Editing a minibinder against a Pasteurella NTF2 fold immunity protein

A phenylalanine on a loop of the target, with several binder side chains gathered around its ring, was the most distinctive residue of this site. The target was an NTF2 fold immunity protein from Pasteurella, and the binder was a 71-residue minibinder. Every structure and binding verdict here came from computation, not experiment.

Target sequence: MENNETETVALITNKLIAFINEMNKWELKNRAISDELSSKEDLTDDDIEKSREVRRNGLEAIYSKYCTERILKLKSGRMVSLMCSTPPEYAIDTQPIEKIERINKNKYHIYTNQLDGFKHNFRYTIVFKKGEWRFDKKEWFGEEKWESMSL

Starting binder: MTKKELEKLVKETLKKGKDKKTLAQAVISLQDYAKKEGLLKPFKIKIDFDREALIKYLKRIARYLEKELEN

A model of the two together, with the target as the first chain:
Amino acid sequence: MENNETETVALITNKLIAFINEMNKWELKNRAISDELSSKEDLTDDDIEKSREVRRNGLEAIYSKYCTERILKLKSGRMVSLMCSTPPEYAIDTQPIEKIERINKNKYHIYTNQLDGFKHNFRYTIVFKKGEWRFDKKEWFGEEKWESMSL
Amino acid sequence: MTKKELEKLVKETLKKGKDKKTLAQAVISLQDYAKKEGLLKPFKIKIDFDREALIKYLKRIARYLEKELEN
């Protein structure tokens, strides 16, 4: 039992690290594409939408690999806003894991503490579905409760 | 800026902030204030046209600043 949980904890830890690193790369690339577009003088609506499509496809590839179908199907959040920051908010060296909590055999919470930028406490929900662990939710601790946010 | 002034700004923005421009300006203003006062390391965000995302981000930055202003 403990060995099985130890293996699961190591696996989901590695999944979160990989996800954070991929999102870091996406934030950098998304910003670079957006900045390059903004430097042009003769922008059309088509240029803007094609740029958005490239940026969105990059994010979709990450979500497809690491997140549940529910997250992929959302018509809100980062899939719409394409939000990123410079430097990236997703950064493994400034977002250590503080605690991992088993909810049941198919569901864990992973708590991180963001040390830079907005110094939030985050909670990720990761679930086991169709033979693999996938992220299903990200939250930040507000005043008295965990508040939903975009992955 | 005081905690009470911050709370008032957020309430007024959410009442007025039906459009993305108003919300985006509020987010930028709070980030600039935080950077100017040394409460936040320099960073810049890029948010494409989503009212829900701007509202959520406004709440995150406001909560962060409330905690910093209490100290």

That phenylalanine, F118, met binder residues L40, F43, Y57, I61 and Y64. Nearby, binder K44, K46 and D48 formed backbone hydrogen bonds with target T86, C84 and S81, while the binder's third helix reached target H120 and W140. Each step edited the parent, meaning the best design so far. Below, edited residues always belong to the binder and their contact partners to the target.

Step 1 was I47V/D48V, in the loop after the binder's strand. I47 had rested on M83, and D48 had formed salt bridges with R52 and R55. The prediction was strongly unfavorable. No reliable bound arrangement emerged, perhaps because valine could not answer the arginines' charge, though the shorter side chain at 47 may also have mattered.

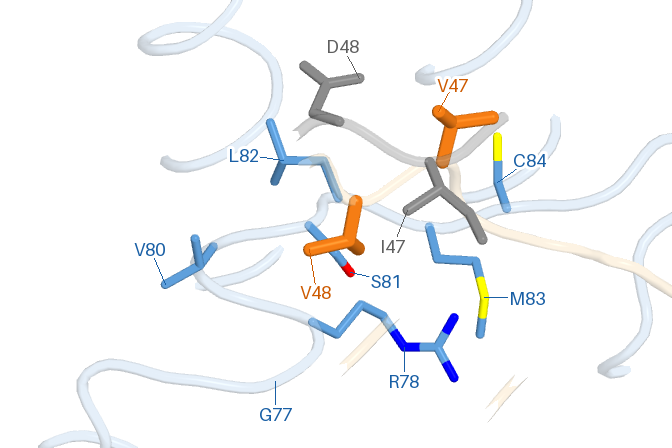
I47V/D48V overlaid on the parent's pose near target S81 and M83, with old side chains gray, new ones orange and target residues blue. Each close-up shows one of several predicted models, with close polar atoms joined by dashes; only those that persist from model to model count as bonds in the text.

Step 2 was K46Y/Y57I. On the strand, K46 had touched R31 and S34, and on the third helix, Y57 had touched M83 and F118. Of the two designs, the better predicted binder was the variant, which became the parent. Y46 kept the backbone bond to C84 and lay against R31, D35 and C84, while I57 retained only F118. Binder F43, I45 and I47 gained contacts with G117, F118 and S81, respectively, whereas binder L40 left G117 and K41 lost its salt bridge to D116. A neutral ring plausibly suited R31 better than a positive lysine, but either edit could have supplied the gain.

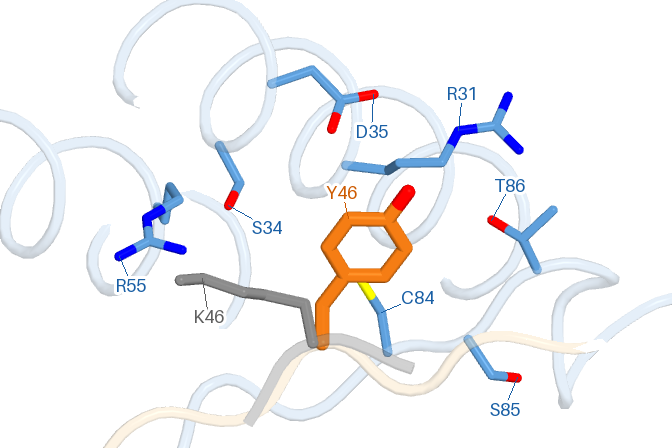
K46Y beside target R31, D35 and C84.

Step 3, I57W/Y64L, changed third-helix residues that had both leaned on F118. With these edits, the binder was predicted to rank far below the parent. It could not be placed with confidence. Tryptophan may have crowded F118, or leucine may have covered it less well than a ring.

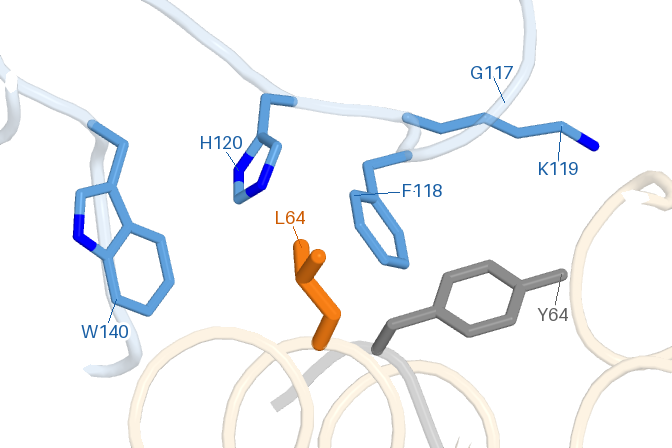
Y64L near target F118 and K119.

Step 4 was E52A/R60E, on the same helix. E52 had only grazed S76, but R60 had formed a salt bridge with E89, hydrogen-bonded to H120 and touched F118 and W140. The modelled effect on binding was severely unfavorable. The complex was unresolved, and the likeliest cause was a negative charge facing E89, although that edit was not tested alone.

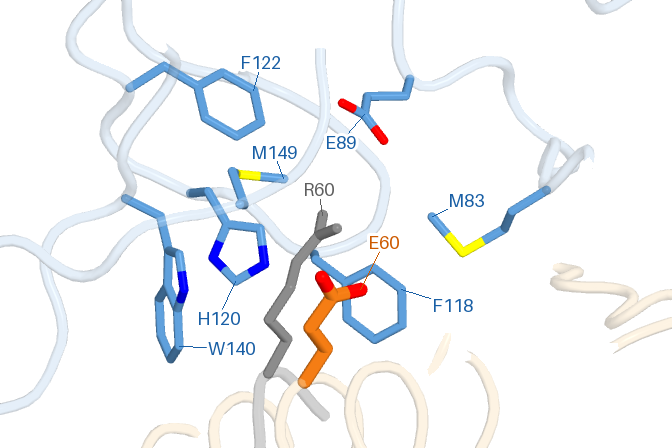
R60E among target E89, H120 and W140.

Step 5 was D48W/R63N. D48 had paired with R52 and R55, and R63, on the third helix, had lain against W140 and E143. Between parent and variant, the expected better binder was the parent, by far. No dependable pose remained. Both edits removed a charge that complemented nearby target residues, so either could have been responsible.

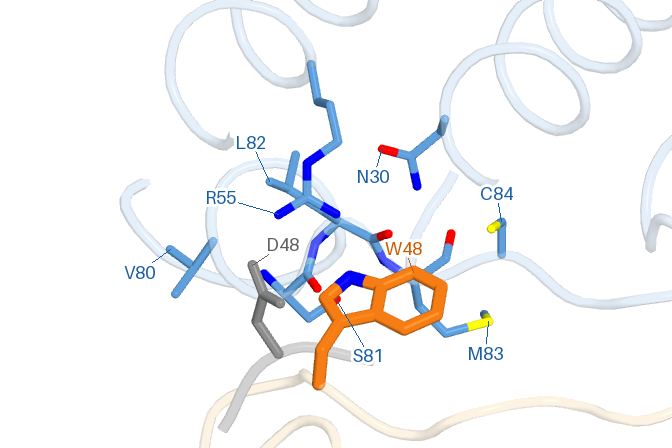
D48W overlaid on the parent's pose near target R55 and S81.

Step 6 was D50L/K56Y. Loop residue D50 had contacted V80, and helix residue K56 had brushed S148. The variant fell far below the parent in predicted binding and had no settled position. Such modest original contacts did not explain so large a loss.

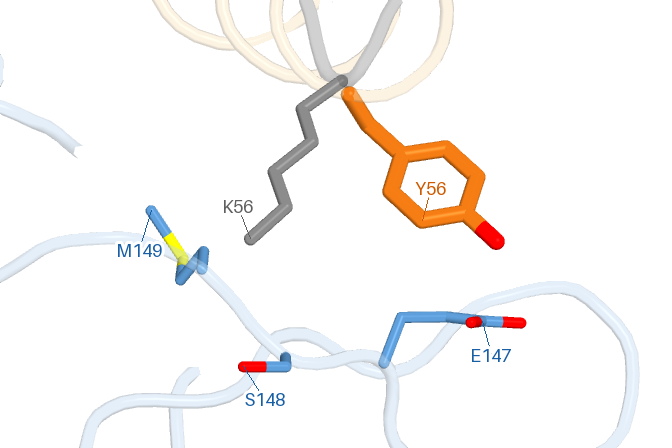
K56Y overlaid on the parent's pose near target S148 and M149.

Step 7 was F43Y/R63G. Loop residue F43 had nestled among S85, P87, G117 and F118, while R63 had met W140 and E143. The pair was computed to be strongly unfavorable. No trustworthy contacts could be read. Glycine removes the side chain and tends to loosen helices, which offered one explanation, but this step could not separate the edits.

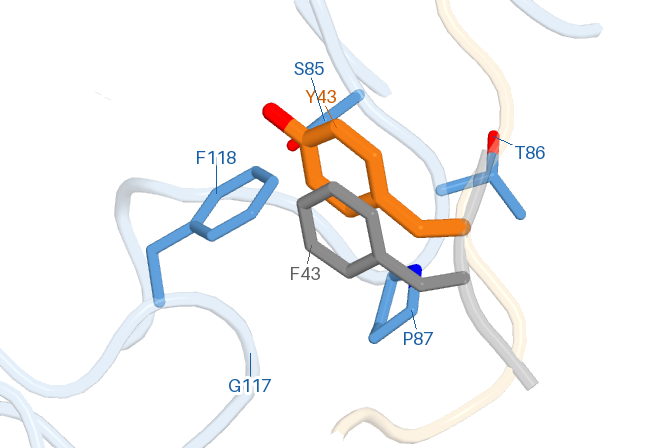
F43Y near target S85, P87 and F118.

Step 8, P42G/I47N, altered the loops flanking the strand. P42 had skimmed T86 and P87, and I47 had pressed against S81 and M83. Of the two, the parent was much the better predicted binder. The variant's placement was uncertain. Glycine may have made its loop too flexible, and polar asparagine was probably a poor partner for methionine.

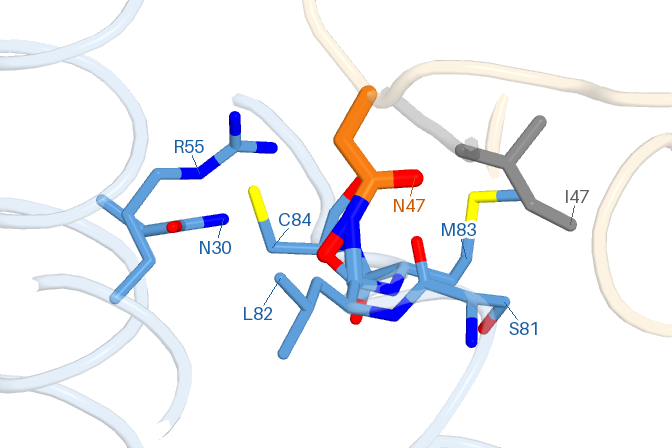
I47N beside target S81 and M83.

Step 9 was P42D/F43G. P42 had made only glancing contacts, whereas F43 had spanned the surface from S85 and P87 to F118. With these edits, the binder was expected to rank far beneath the parent. It found no convincing pose, plausibly because deleting the ring left a gap, with the lost proline a possible further cost.

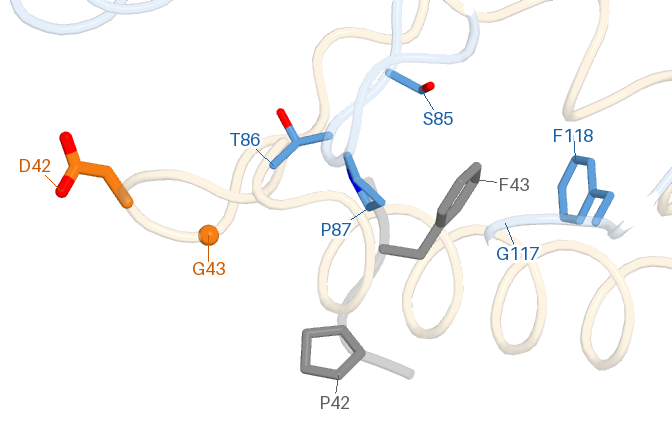
P42D/F43G overlaid on the parent's pose near target P87 and F118.

Step 10 was R63P/K67R, late in the third helix. R63 had covered W140 and E143, and K67 had scarcely reached K119. The predicted effect was heavily unfavorable. The interface was left undefined. Proline, which interrupts a helix's hydrogen bonding, seemed a likelier cause than the conservative lysine-to-arginine exchange.

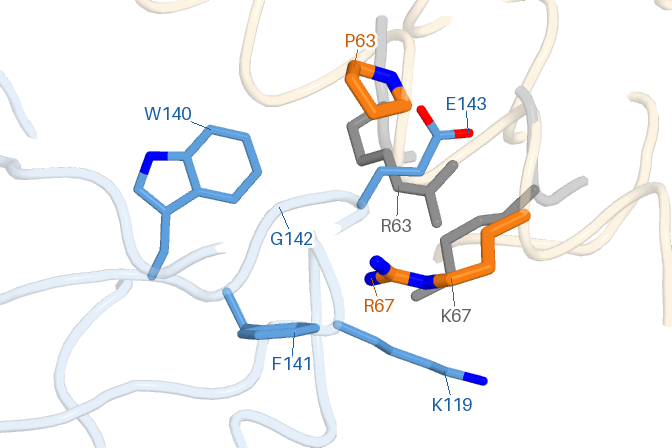
R63P/K67R near target K119, W140 and E143.

Step 11 was I45T/E52D. From the strand, I45 had touched both M83 and F118, while E52 had just reached S76. The modelled comparison favored the parent by a wide margin. The variant had no reliable fit. Smaller, more polar threonine may have served that greasy patch poorly, and aspartate may have weakened the helix.

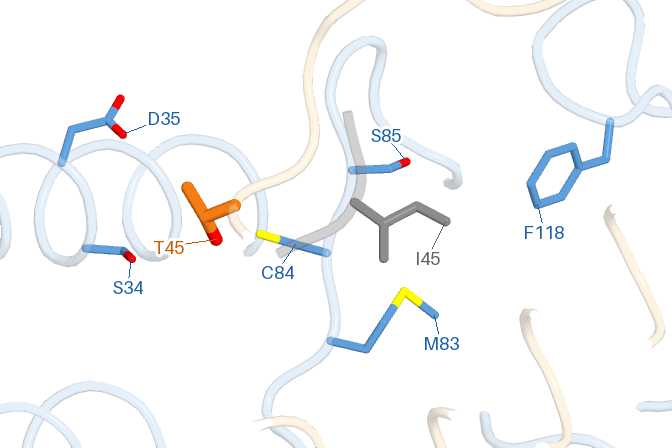
I45T overlaid on the parent's pose near target M83 and F118.

Step 12 was I47N/R63V. I47 had sat against S81 and M83, and R63 against W140 and E143. The edited binder ranked far below the parent in the prediction, with no clear bound position. Asparagine presumably gave up hydrophobic contact and valine lacked arginine's reach, but their shares of the loss were unknown.

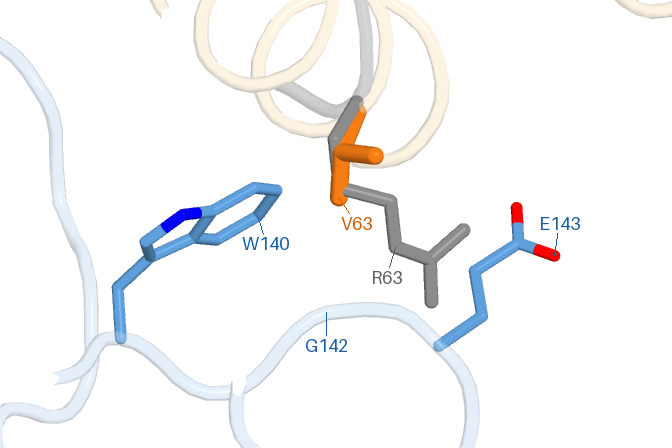
R63V near target W140, G142 and E143.

Step 13 was L40M/I61V. L40 had approached F118 from a loop, and I61 from the third helix. The computed outcome was sharply unfavorable. No credible complex formed even though both residues stayed hydrophobic, suggesting that shape mattered around F118 as well as greasiness.

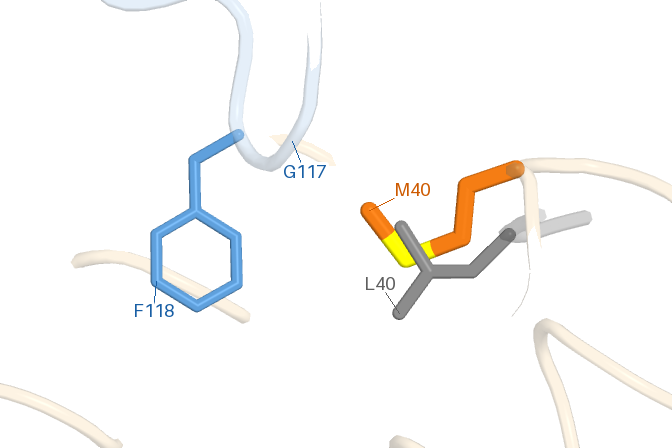
L40M beside target G117 and F118.

Step 14, K44R/I45V, edited the strand. K44 had bonded to T86 through its backbone, and I45 had contacted M83 and F118. Of the two designs, the parent was predicted to bind far better. The variant could not be reliably positioned. Arginine could in principle keep a backbone bond, so the shortened side chain at 45 was the more natural suspect, though an unproven one.

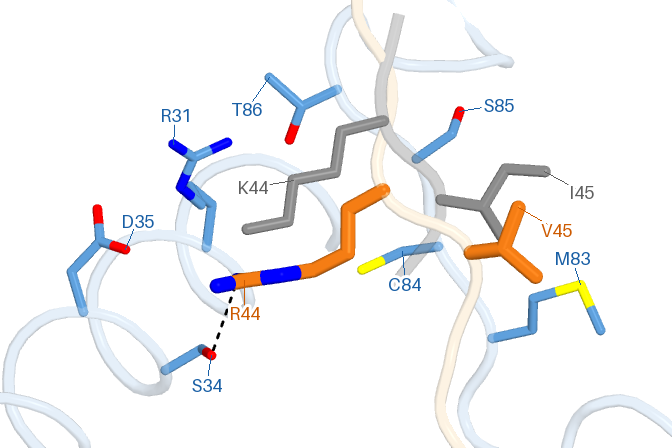
K44R/I45V near target M83, C84 and T86.

Step 15 was E7R/Y64F. E7, on the first helix, had made no lasting target contact, and Y64 had rested on F118. With these edits, the binder was predicted to rank above the parent, and it took over that role. R7 formed a salt bridge with E143, F64 stayed on F118, and binder L40 regained G117. The charge reversal may have added an anchor at the rim while phenylalanine preserved the aromatic contact, but neither edit was isolated.

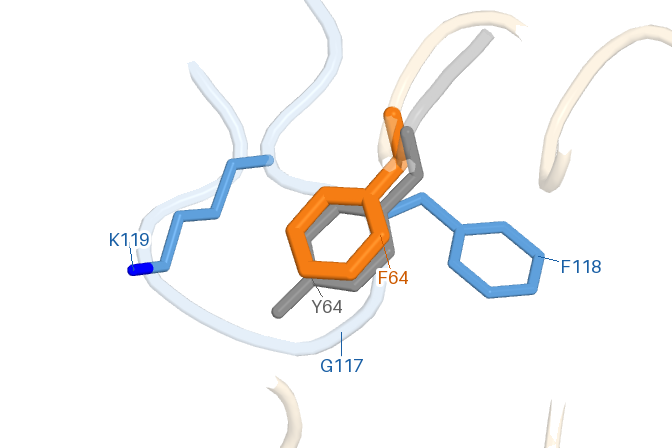
Y64F beside target G117, F118 and K119.

Step 16 was I45E/I61R. Both isoleucines had touched F118, and I45 had also met M83. The expected effect on binding was strongly unfavorable. No secure pose was found, probably because burying charges against these nonpolar side chains was costly.

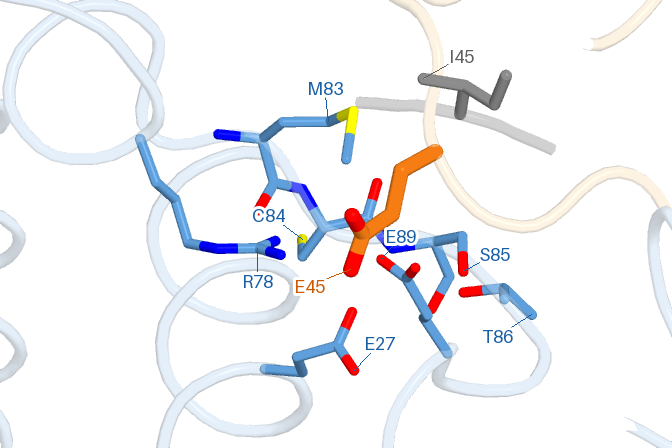
I45E overlaid on the parent's pose near target M83 and E89.

Step 17 was F43Y/K56E. In this parent, F43 had contacted S85, G117 and F118, and K56 had lightly brushed S148 and M149. The better modelled binder of the two was the variant, so its edits were kept. Y43 held the ring's contacts, added P87 and hydrogen-bonded to S85, while E56 settled against M149. Binder K59 gained W140, although Y46 lost D35 and I47 lost S81. The new hydrogen bond may have helped, but the credit could not be divided. The result also pointed toward R63G as the trouble in step 7, though the parents differed.

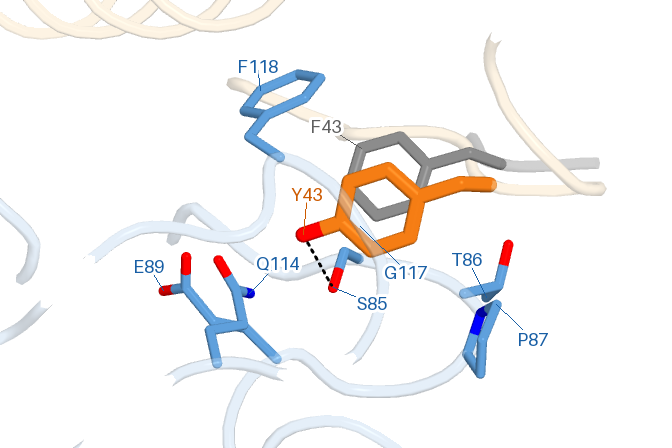
F43Y among target S85, P87, G117 and F118.

That variant was the best overall. It carried E7R/F43Y/K46Y/K56E/Y57I/Y64F and was predicted to bind far better than the start, with a confidently modelled interface.

Final binder: MTKKELRKLVKETLKKGKDKKTLAQAVISLQDYAKKEGLLKPYKIYIDFDREALIEILKRIARFLEKELEN

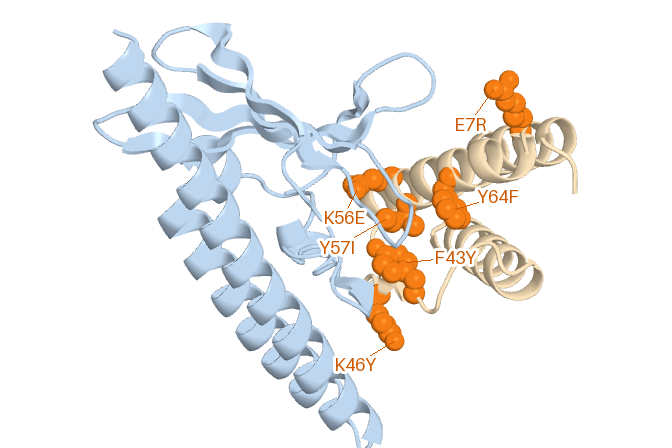
The whole final complex, with the target pale blue, the binder pale orange and side chains that differ from the start as orange spheres.

The predictions favored a closely fitted hydrophobic surface over target F118 and M83. Binder L40, Y43, I45, I61 and F64 surrounded the former, and I45, I47 and, in the final model, I57 met the latter. They also favored backbone pairing from binder positions 44, 46 and 48, with tyrosine at 46 beside target R31 and at 43 beside target S85. Around this core, the best design matched charges, setting binder D48 against R52 and R55, R60 against E89, and R7 against E143, while R63 lay on target W140.

Because edits always came in pairs, the warnings about single positions remained inferences. The predictions argued against shrinking binder residues 43, 45, 47 or 61, making the last three polar or charged, removing the charges at 48 and 60, and replacing R63 with a short or helix-breaking residue.